The target was a DUF3127 domain-containing protein from Bacteroidota.

Target sequence: MEINGTLVSLLETNSGVGANGPWKKKTFVIETKDKFPKKVAITAWNEQADLADKLSSGSELKISFNLESREFNGKWYTDVKAWKIETFSGSAVSNENNDIPDFIPDETDPLPF

Starting antibody Fv, numbered sequentially along each chain: VH: QVQLVQSGAEVKKPGSSVKVSCKASGGTIKDLVISWVRQAPGQGLEWMGWIFLFFDMLNYAQKFQGRVIITADESSNTAYMELNSLKSEDTAVYYCAKIELDPGLSLSVMRYTALVIWGQGTMVTVSS VL: DIVLTQTPLSLPVSLGDQASISCRSSQSLLSSFGENSLHWYLQKPGQSPKLLIYKASNRYSGVPDRFSGSGSGTDFTLKISRVEAEDLGVYFCSQNGKNNIFTFGAGTKLELK

The two are predicted to dock like this:
């Protein structure tokens, strides 16, 4: 499943150790570009969390995701889990289709990928 | 209404291990975040780590990384803390405590807050 | 690790006095949710610690309204408007601001003159 939107918020990065070894997660919020825009909170894990840490506010994104719902304390919650993050802002600096040359504007450091 | 009841006091020799249990009632251990905190005699509180079985997540204080093993067993509704290679400075009261959660919007943005419910403590004495 | 510095370490009082305890953090505890991850506990002799105040200023259930917490960012205060005998013991601040890693202040002993 895929969704397009503009990055509006980055939440704090968390890390720890689980049954499958070390983990890192980052939650971020995008706003959809529909005629009735919606905000969607998206969680990225591990390598995708490292990519999410480097996103700039206002970036145009395409997110490939899975949906997962779990019951917790008698209530169902749905998480949007990113498995691929692509930037399309005019400031991306990569020649790869996953990176937009304007993604790193003048106020951000160039990052190796 | 969650209550945490810990195993009894233990006397250990240096170099051995101790495993303290923390049995939950009034709640399912899988859905609780159980933290471990110790207090040496006359000293302050020292956080050791927590477990959240629902997500298979652990977090350890750097000081105890490699010596502490925190586990939980759903069938017995019990969390455990095992401390290896004991030294005399490990003499302390060991507490389990429940971290309060605010799930808010989704499980991924769940916020951990304070240690709201504490066990009675387990005295572990390490002497030769 | 985030260091919490409590002052004073010992606070002698008479019953009915106002008491004030400071907790200073080495880093801001203000989260992206606008909440301060700072909490206050009382430990009476021979007992487990008990929660008094969470998120800097919220009284936990059953805590008398003579207890109040204030502050934001790096500087926090616990106040007791009129000290009672049951308030004697050691007060700890704690934080979980980054990666839900907990640290505690050294404690403040509230004791009779």
């Amino acid at each position: 499943m895929e969704i397009n939107g503009t990055l509006v918020s980055l939440l704090e990065t968390n890390s720890g150790v689980g049954a499958n070894g070390p983990w890192k997660k980052k939650t971020f919020v995008i706003e959809t570009k529909d005629k009735f825009p919606k905000k969607v909170a998206i969680t990225a894990w591990n390598e995708q969390a490292d990519l999410a840490d480097k996103l700039s506010s206002g970036s145009e994104l395409k997110i490939s995701f899975n949906l997962e719902s779990r019951e917790f304390n008698g209530k169902w919650y749905t998480d949007v889990k990113a498995w691929k993050i692509e930037t399309f802002s005019g400031s991306a600096v990569s020649n790869e289709n996953n990176d937009i040359p304007d993604f790193i504007p003048d106020e951000t450091d160039p990052l190796p990928f | 209404q969650v209550q945490l009841v810990q195993s009894g006091a233990e006397v250990k020799k240096p170099g051995s291990s101790v495993k303290v249990s923390c049995k939950a009632s009034g709640g399912t251990i899988k859905d609780l975040v159980i933290s471990w905190v110790r207090q040496a005699p006359g000293q302050g509180l020292e956080w050791m780590g927590w477990i959240f079985l629902f997500f298979d997540m652990l977090n350890y204080a750097q000081k105890f990384q490699g010596r502490v093993i925190i586990t939980a067993d759903e069938s017995s509704n019990t969390a455990y803390m095992e401390l290896n290679s004991l030294k005399s400075e490990d003499t302390a009261v060991y507490y389990c405590a429940k971290i309060e959660l605010d799930p808010g919007l989704s499980l991924s943005v769940m916020r951990y807050t304070a240690l709201v419910i504490w066990g009675q403590g387990t005295m572990v004495t390490v002497s030769s | 690790d985030i260091v919490l510095t409590q002052t004073p370490l010992s606070l002698p009082v008479s019953l009915g006095d106002q008491a004030s305890i400071s907790c200073r953090s080495s880093q801001s505890l203000l989260s992206s949710f606008g909440e301060n991850s700072l909490h206050w506990y009382l430990q009476k002799p021979g007992q487990s610690p008990k929660l008094l105040i969470y998120k800097a200023s919220n009284r936990y259930s059953g805590v008398p309204d003579r207890f109040s917490g204030s502050g934001s960012g790096t500087d926090f205060t616990l106040k007791i408007s009129r000290v009672e005998a049951e308030d004697l013991g050691v007060y700890f601040c704690s934080q979980n601001g980054k990666n839900n890693i907990f640290t505690f202040g050294a404690g403040t002993k509230l004791e009779l003159k």

Every structure and binding outcome here came from prediction, and nothing was measured.

## Design 1

This design put glutamate in place of heavy-chain Leu101, which lay against target Phe72, and aspartate in place of light-chain Phe33, which grazed target Leu11. Predicted binding was greatly reduced, and the starting design remained the parent. No reliable model of the complex emerged. Both changes put a charge beside a nonpolar target residue, so either could have been responsible.

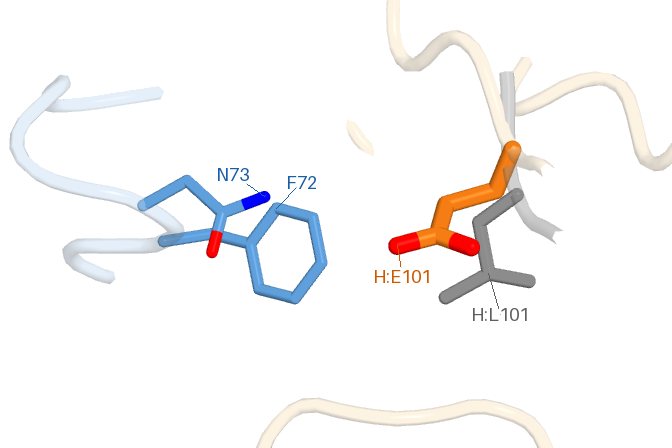
Glutamate (orange) in place of heavy-chain Leu101 (gray), with target Phe72 and Asn73 (blue). Here and below, any dashes link polar atoms that lie close in one sampled model; some don't hold up in repeat predictions, and the text doesn't count them.

## Design 2

Proline went in place of heavy-chain Leu107, which rested on target Arg70, Phe72 and Tyr77. The calculation strongly disfavored the change, and it was dropped. The binder's placement became uncertain. Proline shortens the side chain and restricts the backbone, which this parent may have been unable to accommodate.

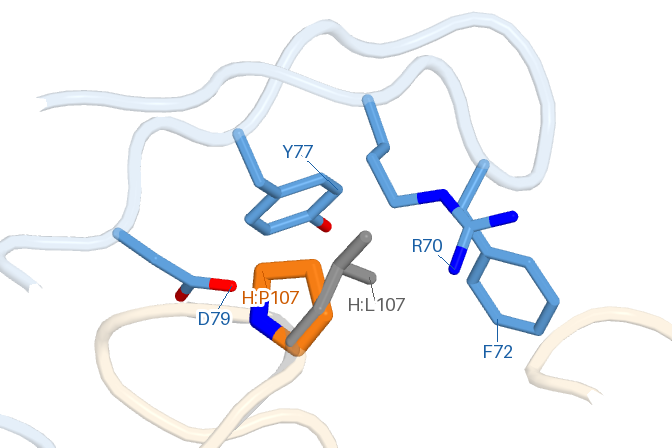
Proline in place of heavy-chain Leu107, with target Arg70, Phe72, Tyr77 and Asp79.

## Design 3

Tyrosine was tried in place of heavy-chain Phe54, which touched target Arg70 and Phe72 and hydrogen-bonded to that arginine through its backbone. Predicted affinity was lower, so phenylalanine stayed. There was no dependable structure to inspect, but tyrosine adds only a hydroxyl, suggesting that this site had little room for a polar tip.

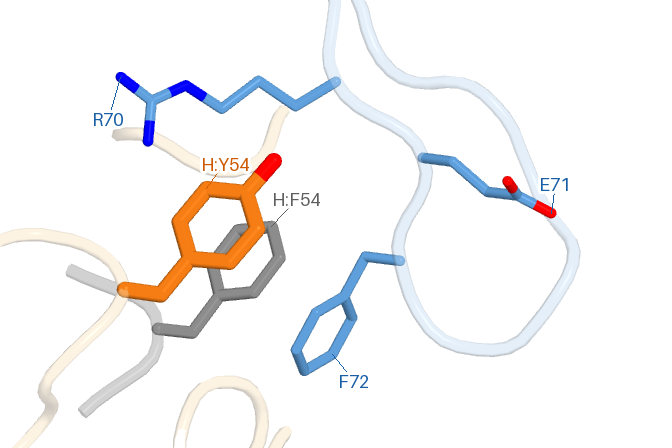
Tyrosine in place of heavy-chain Phe54, with target Arg70, Glu71 and Phe72.

## Design 4

The heavy chain received phenylalanine in place of Asn59, which brushed target Ser15, and histidine in place of Met110, which leaned on target Phe72. The result was expected to be a much weaker binder and was set aside. It could not be placed reliably on the target, leaving the cause open: perhaps crowding by phenylalanine, perhaps the loss of methionine's flexible, nonpolar contact.

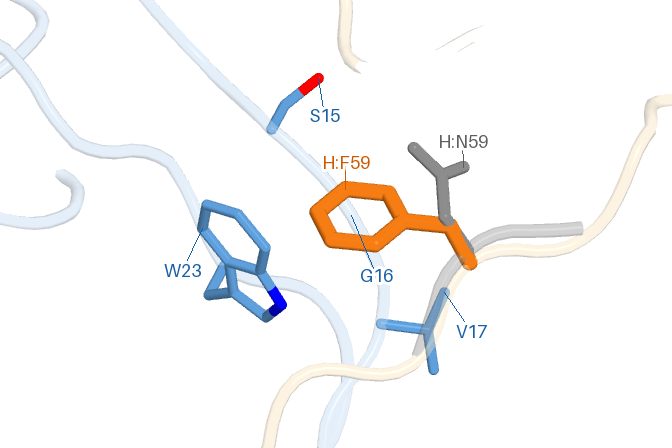
Phenylalanine in place of heavy-chain Asn59, laid onto the parent's pose, with target Ser15, Gly16, Val17 and Trp23.

## Design 5

Leucine went in place of heavy-chain Val109, a CDR-H3 residue in contact with target Thr27. Predicted binding was improved, and this design became the parent. Leucine kept that contact, while light-chain Ser32 gained a hydrogen bond to the backbone of target Glu12. The longer side chain may have filled the space over the target strand better.

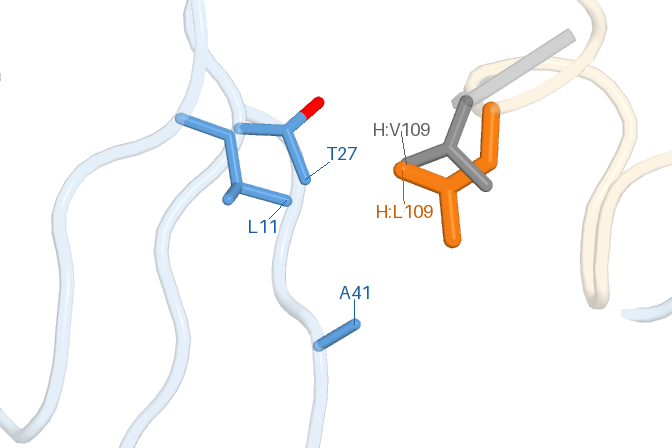
Leucine in place of heavy-chain Val109, with target Leu11, Thr27 and Ala41.

## Design 6

Arginine was put in place of light-chain Asn99, which sat against target Asn14 and Ser15 and hydrogen-bonded to the serine's backbone and side chain. The calculation disfavored it, and the parent stood. Arginine still bonded to target Ser15, but lost the backbone bond and the close packing. Hydrogen bonds from heavy-chain Ser108 to target Lys25 and from light-chain Ser32 to target Glu12 also disappeared. A short amide probably fitted this strand better than a long, charged side chain.

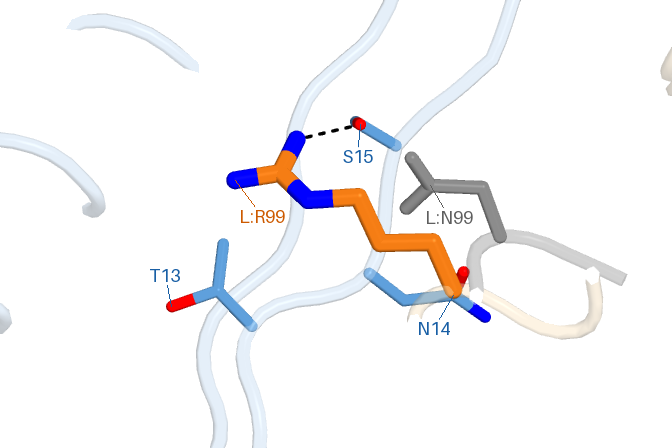
Arginine in place of light-chain Asn99, with target Thr13, Asn14 and Ser15.

## Design 7

Glutamate went in place of heavy-chain Ser106, which touched and hydrogen-bonded to target Asp79. Methionine went in place of light-chain Ser32, which contacted target Leu11 and bonded to the backbone of target Glu12. Predicted affinity was far lower, and neither change was kept. No trustworthy complex was obtained. Repulsion between glutamate and target Asp79 was a plausible cause, but so was the loss of the light-chain hydroxyl.

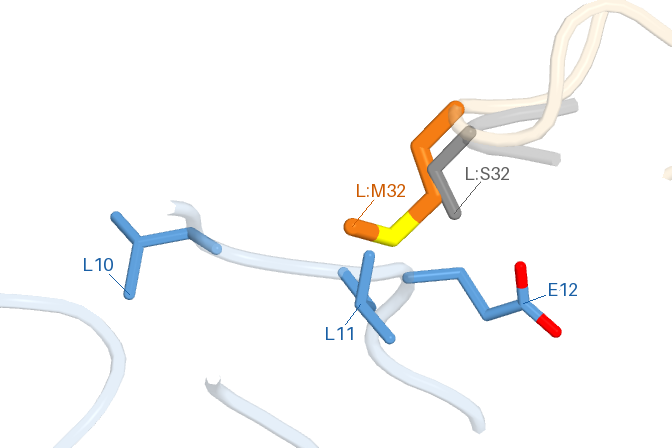
Methionine in place of light-chain Ser32, laid onto the parent's pose, with target Leu10, Leu11 and Glu12.

## Design 8

Tyrosine was tried in place of heavy-chain Leu101, which lay against target Phe72. This design was expected to be a weaker binder, so leucine stayed. Tyrosine kept the contact and added a hydrogen bond to target Asn73. Although some packing was gained elsewhere, heavy-chain Asp31, Met57 and Ser106 lost theirs on target Phe72, Trp45 and Asp79, respectively. Fitting the larger ring may have cost more than its new bond returned.

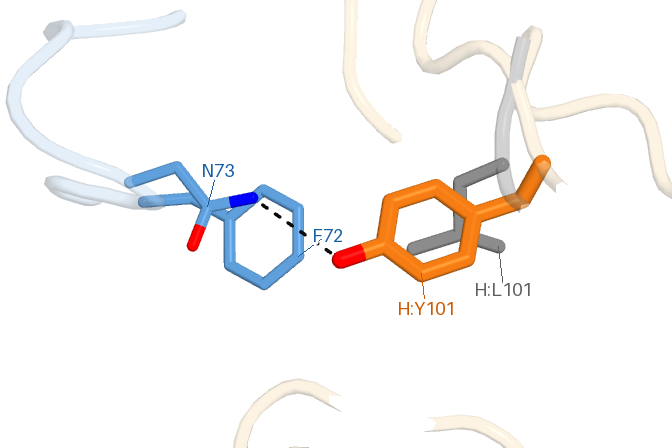
Tyrosine in place of heavy-chain Leu101, with target Phe72 and Asn73.

## Design 9

This design had glutamate in place of heavy-chain Phe55, which only skimmed target Arg70, and leucine in place of heavy-chain Met57, which rested on target Trp45. The calculation favored the pair, making it the new parent. Glutamate formed a salt bridge with target Arg70, and leucine reached both target Trp23 and Trp45. Target Trp23 also gained packing from heavy-chain Trp50 and a hydrogen bond from the backbone of heavy-chain Leu58. Charge pairing and a closer nonpolar fit could both have helped.

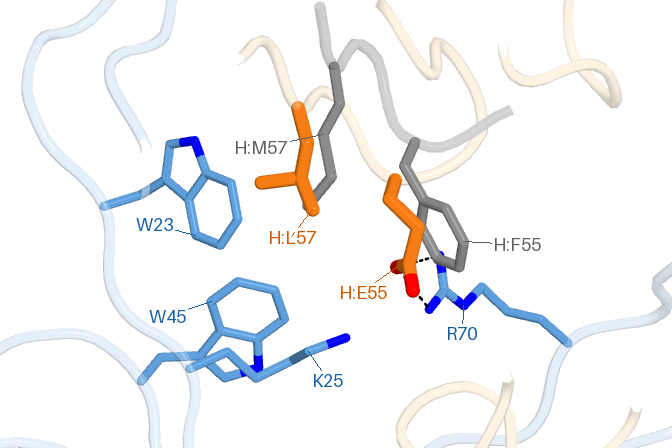
Leucine in place of heavy-chain Met57 and glutamate in place of heavy-chain Phe55, with target Trp23, Lys25, Trp45 and Arg70.

## Design 10

Alanine went in place of heavy-chain Leu58, which touched target Gly18 and Ala19 and bonded through its backbone to target Trp23. Proline went in place of heavy-chain Leu107, which touched target Arg70, Phe72 and Tyr77 and bonded through its backbone to target Asp79. Predicted affinity was higher, and both changes were carried forward.

Alanine retained only the backbone bond, and proline only the packing on target Phe72 and Tyr77. Heavy-chain Lys30 and Asp31, in CDR-H1, gained hydrogen bonds to the backbones of target Glu71 and Asn73, while heavy-chain Leu101 left target Phe72 and heavy-chain Ser108 left target Thr43. The smaller residues may have let the binder settle differently. The same proline had been strongly disfavored in Design 2, so its effect apparently depended on the alanine or on the intervening changes.

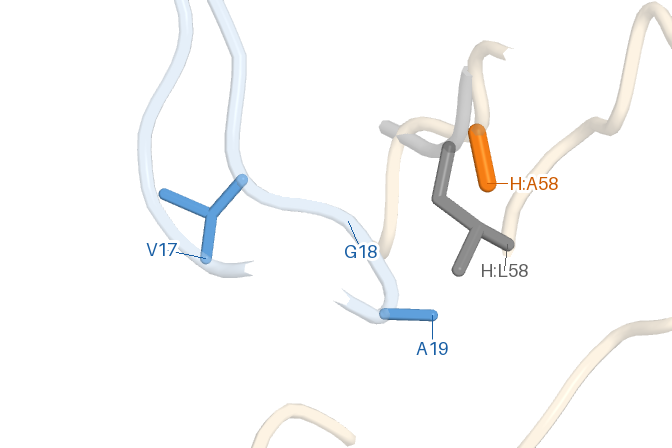
Alanine in place of heavy-chain Leu58, with target Val17, Gly18 and Ala19.

## Design 11

Phenylalanine was put in place of heavy-chain Glu55, which by now formed salt bridges with target Lys25 and Arg70. Predicted binding was sharply reduced, and glutamate stayed. The ring made only glancing contact with target Arg70 and Asp79. Heavy-chain Lys30 lost its bond to target Glu71, and heavy-chain Ser106 its contact with target Tyr77. This isolated change suggested that a negative charge mattered beside the target's basic pair.

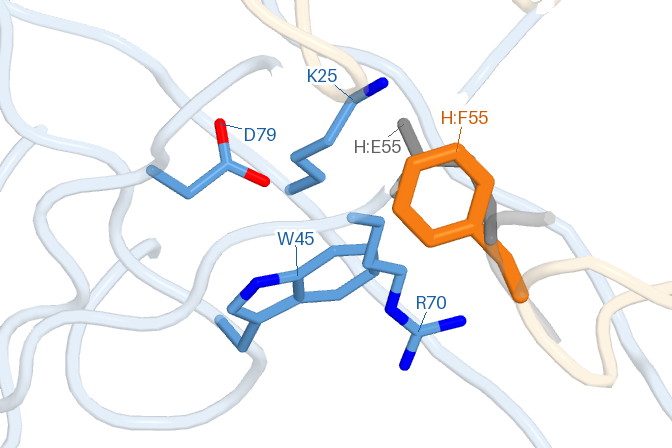
Phenylalanine in place of heavy-chain Glu55, with target Lys25, Trp45, Arg70 and Asp79.

## Design 12

The heavy chain received tryptophan in place of Phe54, which lay on target Arg70 and Phe72, and glycine in place of Glu55, the partner of target Lys25 and Arg70. The calculation heavily disfavored the design, and the parent was retained. Tryptophan kept the old contacts and added packing and a hydrogen bond to target Glu71. However, the salt bridges vanished, as did the backbone-directed bonds from heavy-chain Lys30 and Asp31. Given Design 11, the missing charge was a likely cause, though tryptophan's own effect remained unknown.

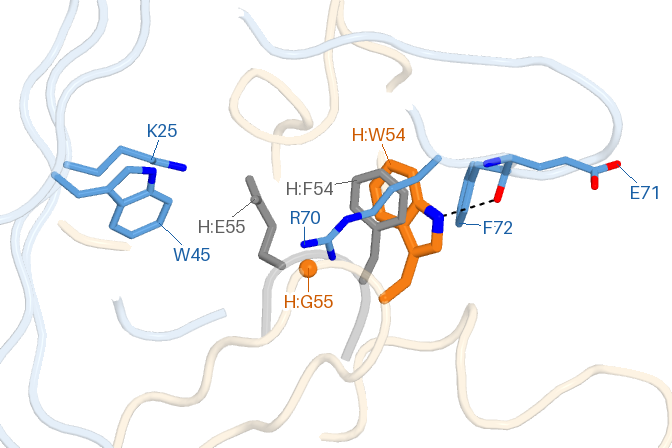
Tryptophan in place of heavy-chain Phe54 and glycine in place of heavy-chain Glu55, with target Lys25, Trp45, Arg70, Glu71 and Phe72.

## Design 13

Glycine went in place of heavy-chain Ala114, which had no consistent contact with the target. The design was expected to be a stronger binder and became the parent. Glycine made no steady contact either, but target Phe72 regained heavy-chain Leu101 and lost heavy-chain Met110. That exchange did not clearly explain the outcome, although glycine may have allowed CDR-H3 to relax.

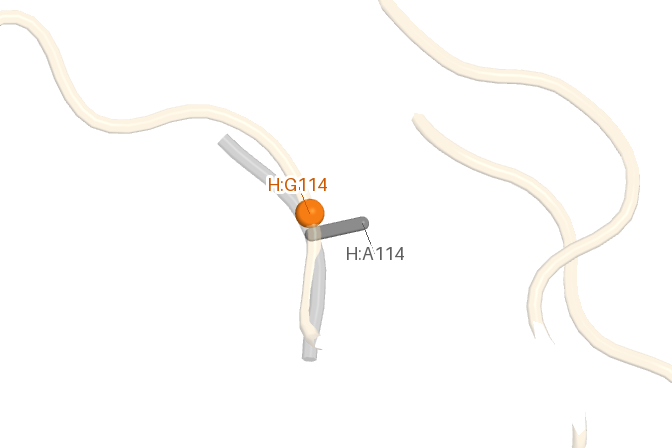
Glycine in place of heavy-chain Ala114, with no target residue near enough to draw.

## Design 14

Leucine went in place of both heavy-chain Ala58, whose backbone bonded to target Trp23, and heavy-chain Pro107, which touched target Phe72 and Tyr77. Predicted affinity was much lower, and the parent stood. The leucines recovered their earlier contacts, and heavy-chain Ser106 and Ser108 gained hydrogen bonds to target Asp79 and Thr43. Yet the binder shifted, and CDR-H1 lost its hold on target Glu71 and Asn73. Overall seating seemed to matter more than the local gains.

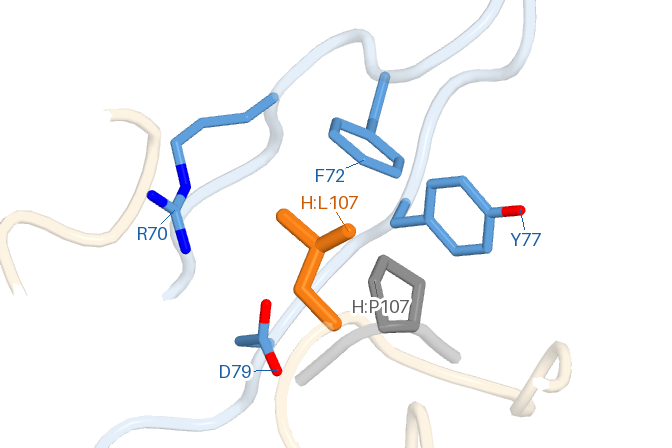
Leucine in place of heavy-chain Pro107, with target Arg70, Phe72, Tyr77 and Asp79.

## Design 15

Tyrosine was tried in place of heavy-chain Ala58, whose backbone bonded to target Trp23. Predicted binding was reduced, so alanine stayed. Tyrosine kept the bond and, like leucine, pressed against target Gly18 and Ala19. Other packing appeared, but CDR-H1 again lost its bonds to target Glu71 and Asn73. Bulk at this position probably held the binder away from its favored seating.

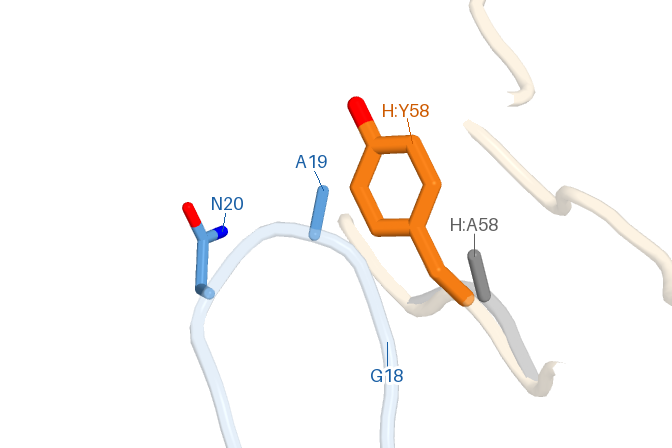
Tyrosine in place of heavy-chain Ala58, with target Gly18, Ala19 and Asn20.

## The resulting antibody

Design 13 was the best overall and was expected to be a far stronger binder than the start. It carried heavy-chain Glu55, Leu57, Ala58, Pro107, Leu109 and Gly114, with the light chain unchanged.

Final sequence: VH: QVQLVQSGAEVKKPGSSVKVSCKASGGTIKDLVISWVRQAPGQGLEWMGWIFLFEDLANYAQKFQGRVIITADESSNTAYMELNSLKSEDTAVYYCAKIELDPGLSPSLMRYTGLVIWGQGTMVTVSS VL: DIVLTQTPLSLPVSLGDQASISCRSSQSLLSSFGENSLHWYLQKPGQSPKLLIYKASNRYSGVPDRFSGSGSGTDFTLKISRVEAEDLGVYFCSQNGKNNIFTFGAGTKLELK

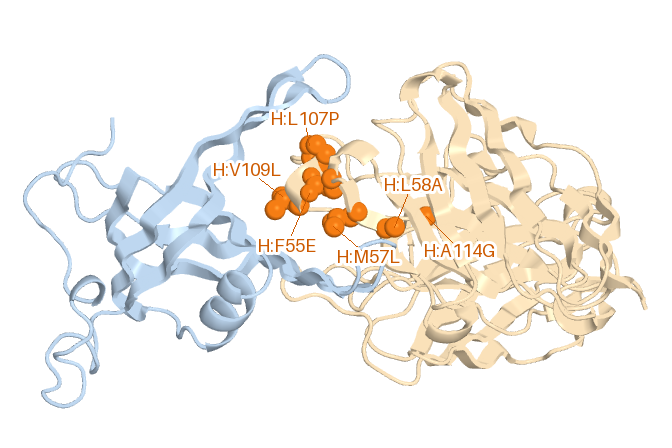
The final complex, with the target pale blue, the binder pale orange and side chains that differ from the start as orange spheres.

## What the predictions favored

The predictions favored nonpolar side chains around target Phe72 and Tyr77, supplied by heavy-chain Phe52, Phe54, Leu101 and Pro107, and an acid at heavy-chain position 55 facing target Lys25 and Arg70. Leucine suited heavy-chain position 109, over target Thr27, and glycine suited position 114 of the same loop. Heavy-chain position 58 did best with a small residue whose backbone bonded to target Trp23. Heavy-chain Leu57, against target Trp23 and Trp45, and heavy-chain Pro107 were favored only as parts of paired changes.

Polar contacts completed the modelled interface: light-chain Asn99 with target Ser15, heavy-chain Ser108 with target Lys25 and Asp79, heavy-chain Arg111 with target Glu12, and heavy-chain Lys30 and Asp31 with the target backbone at Glu71 and Asn73.

The calculations argued against removing the acid at heavy-chain position 55, putting tyrosine at heavy-chain positions 54, 58 or 101, and putting arginine at light-chain position 99. Less certainly, they discouraged new acids beside target Phe72, Leu11 or Asp79. Extra local contacts were generally disfavored when they came with the loss of the CDR-H1 hydrogen bonds.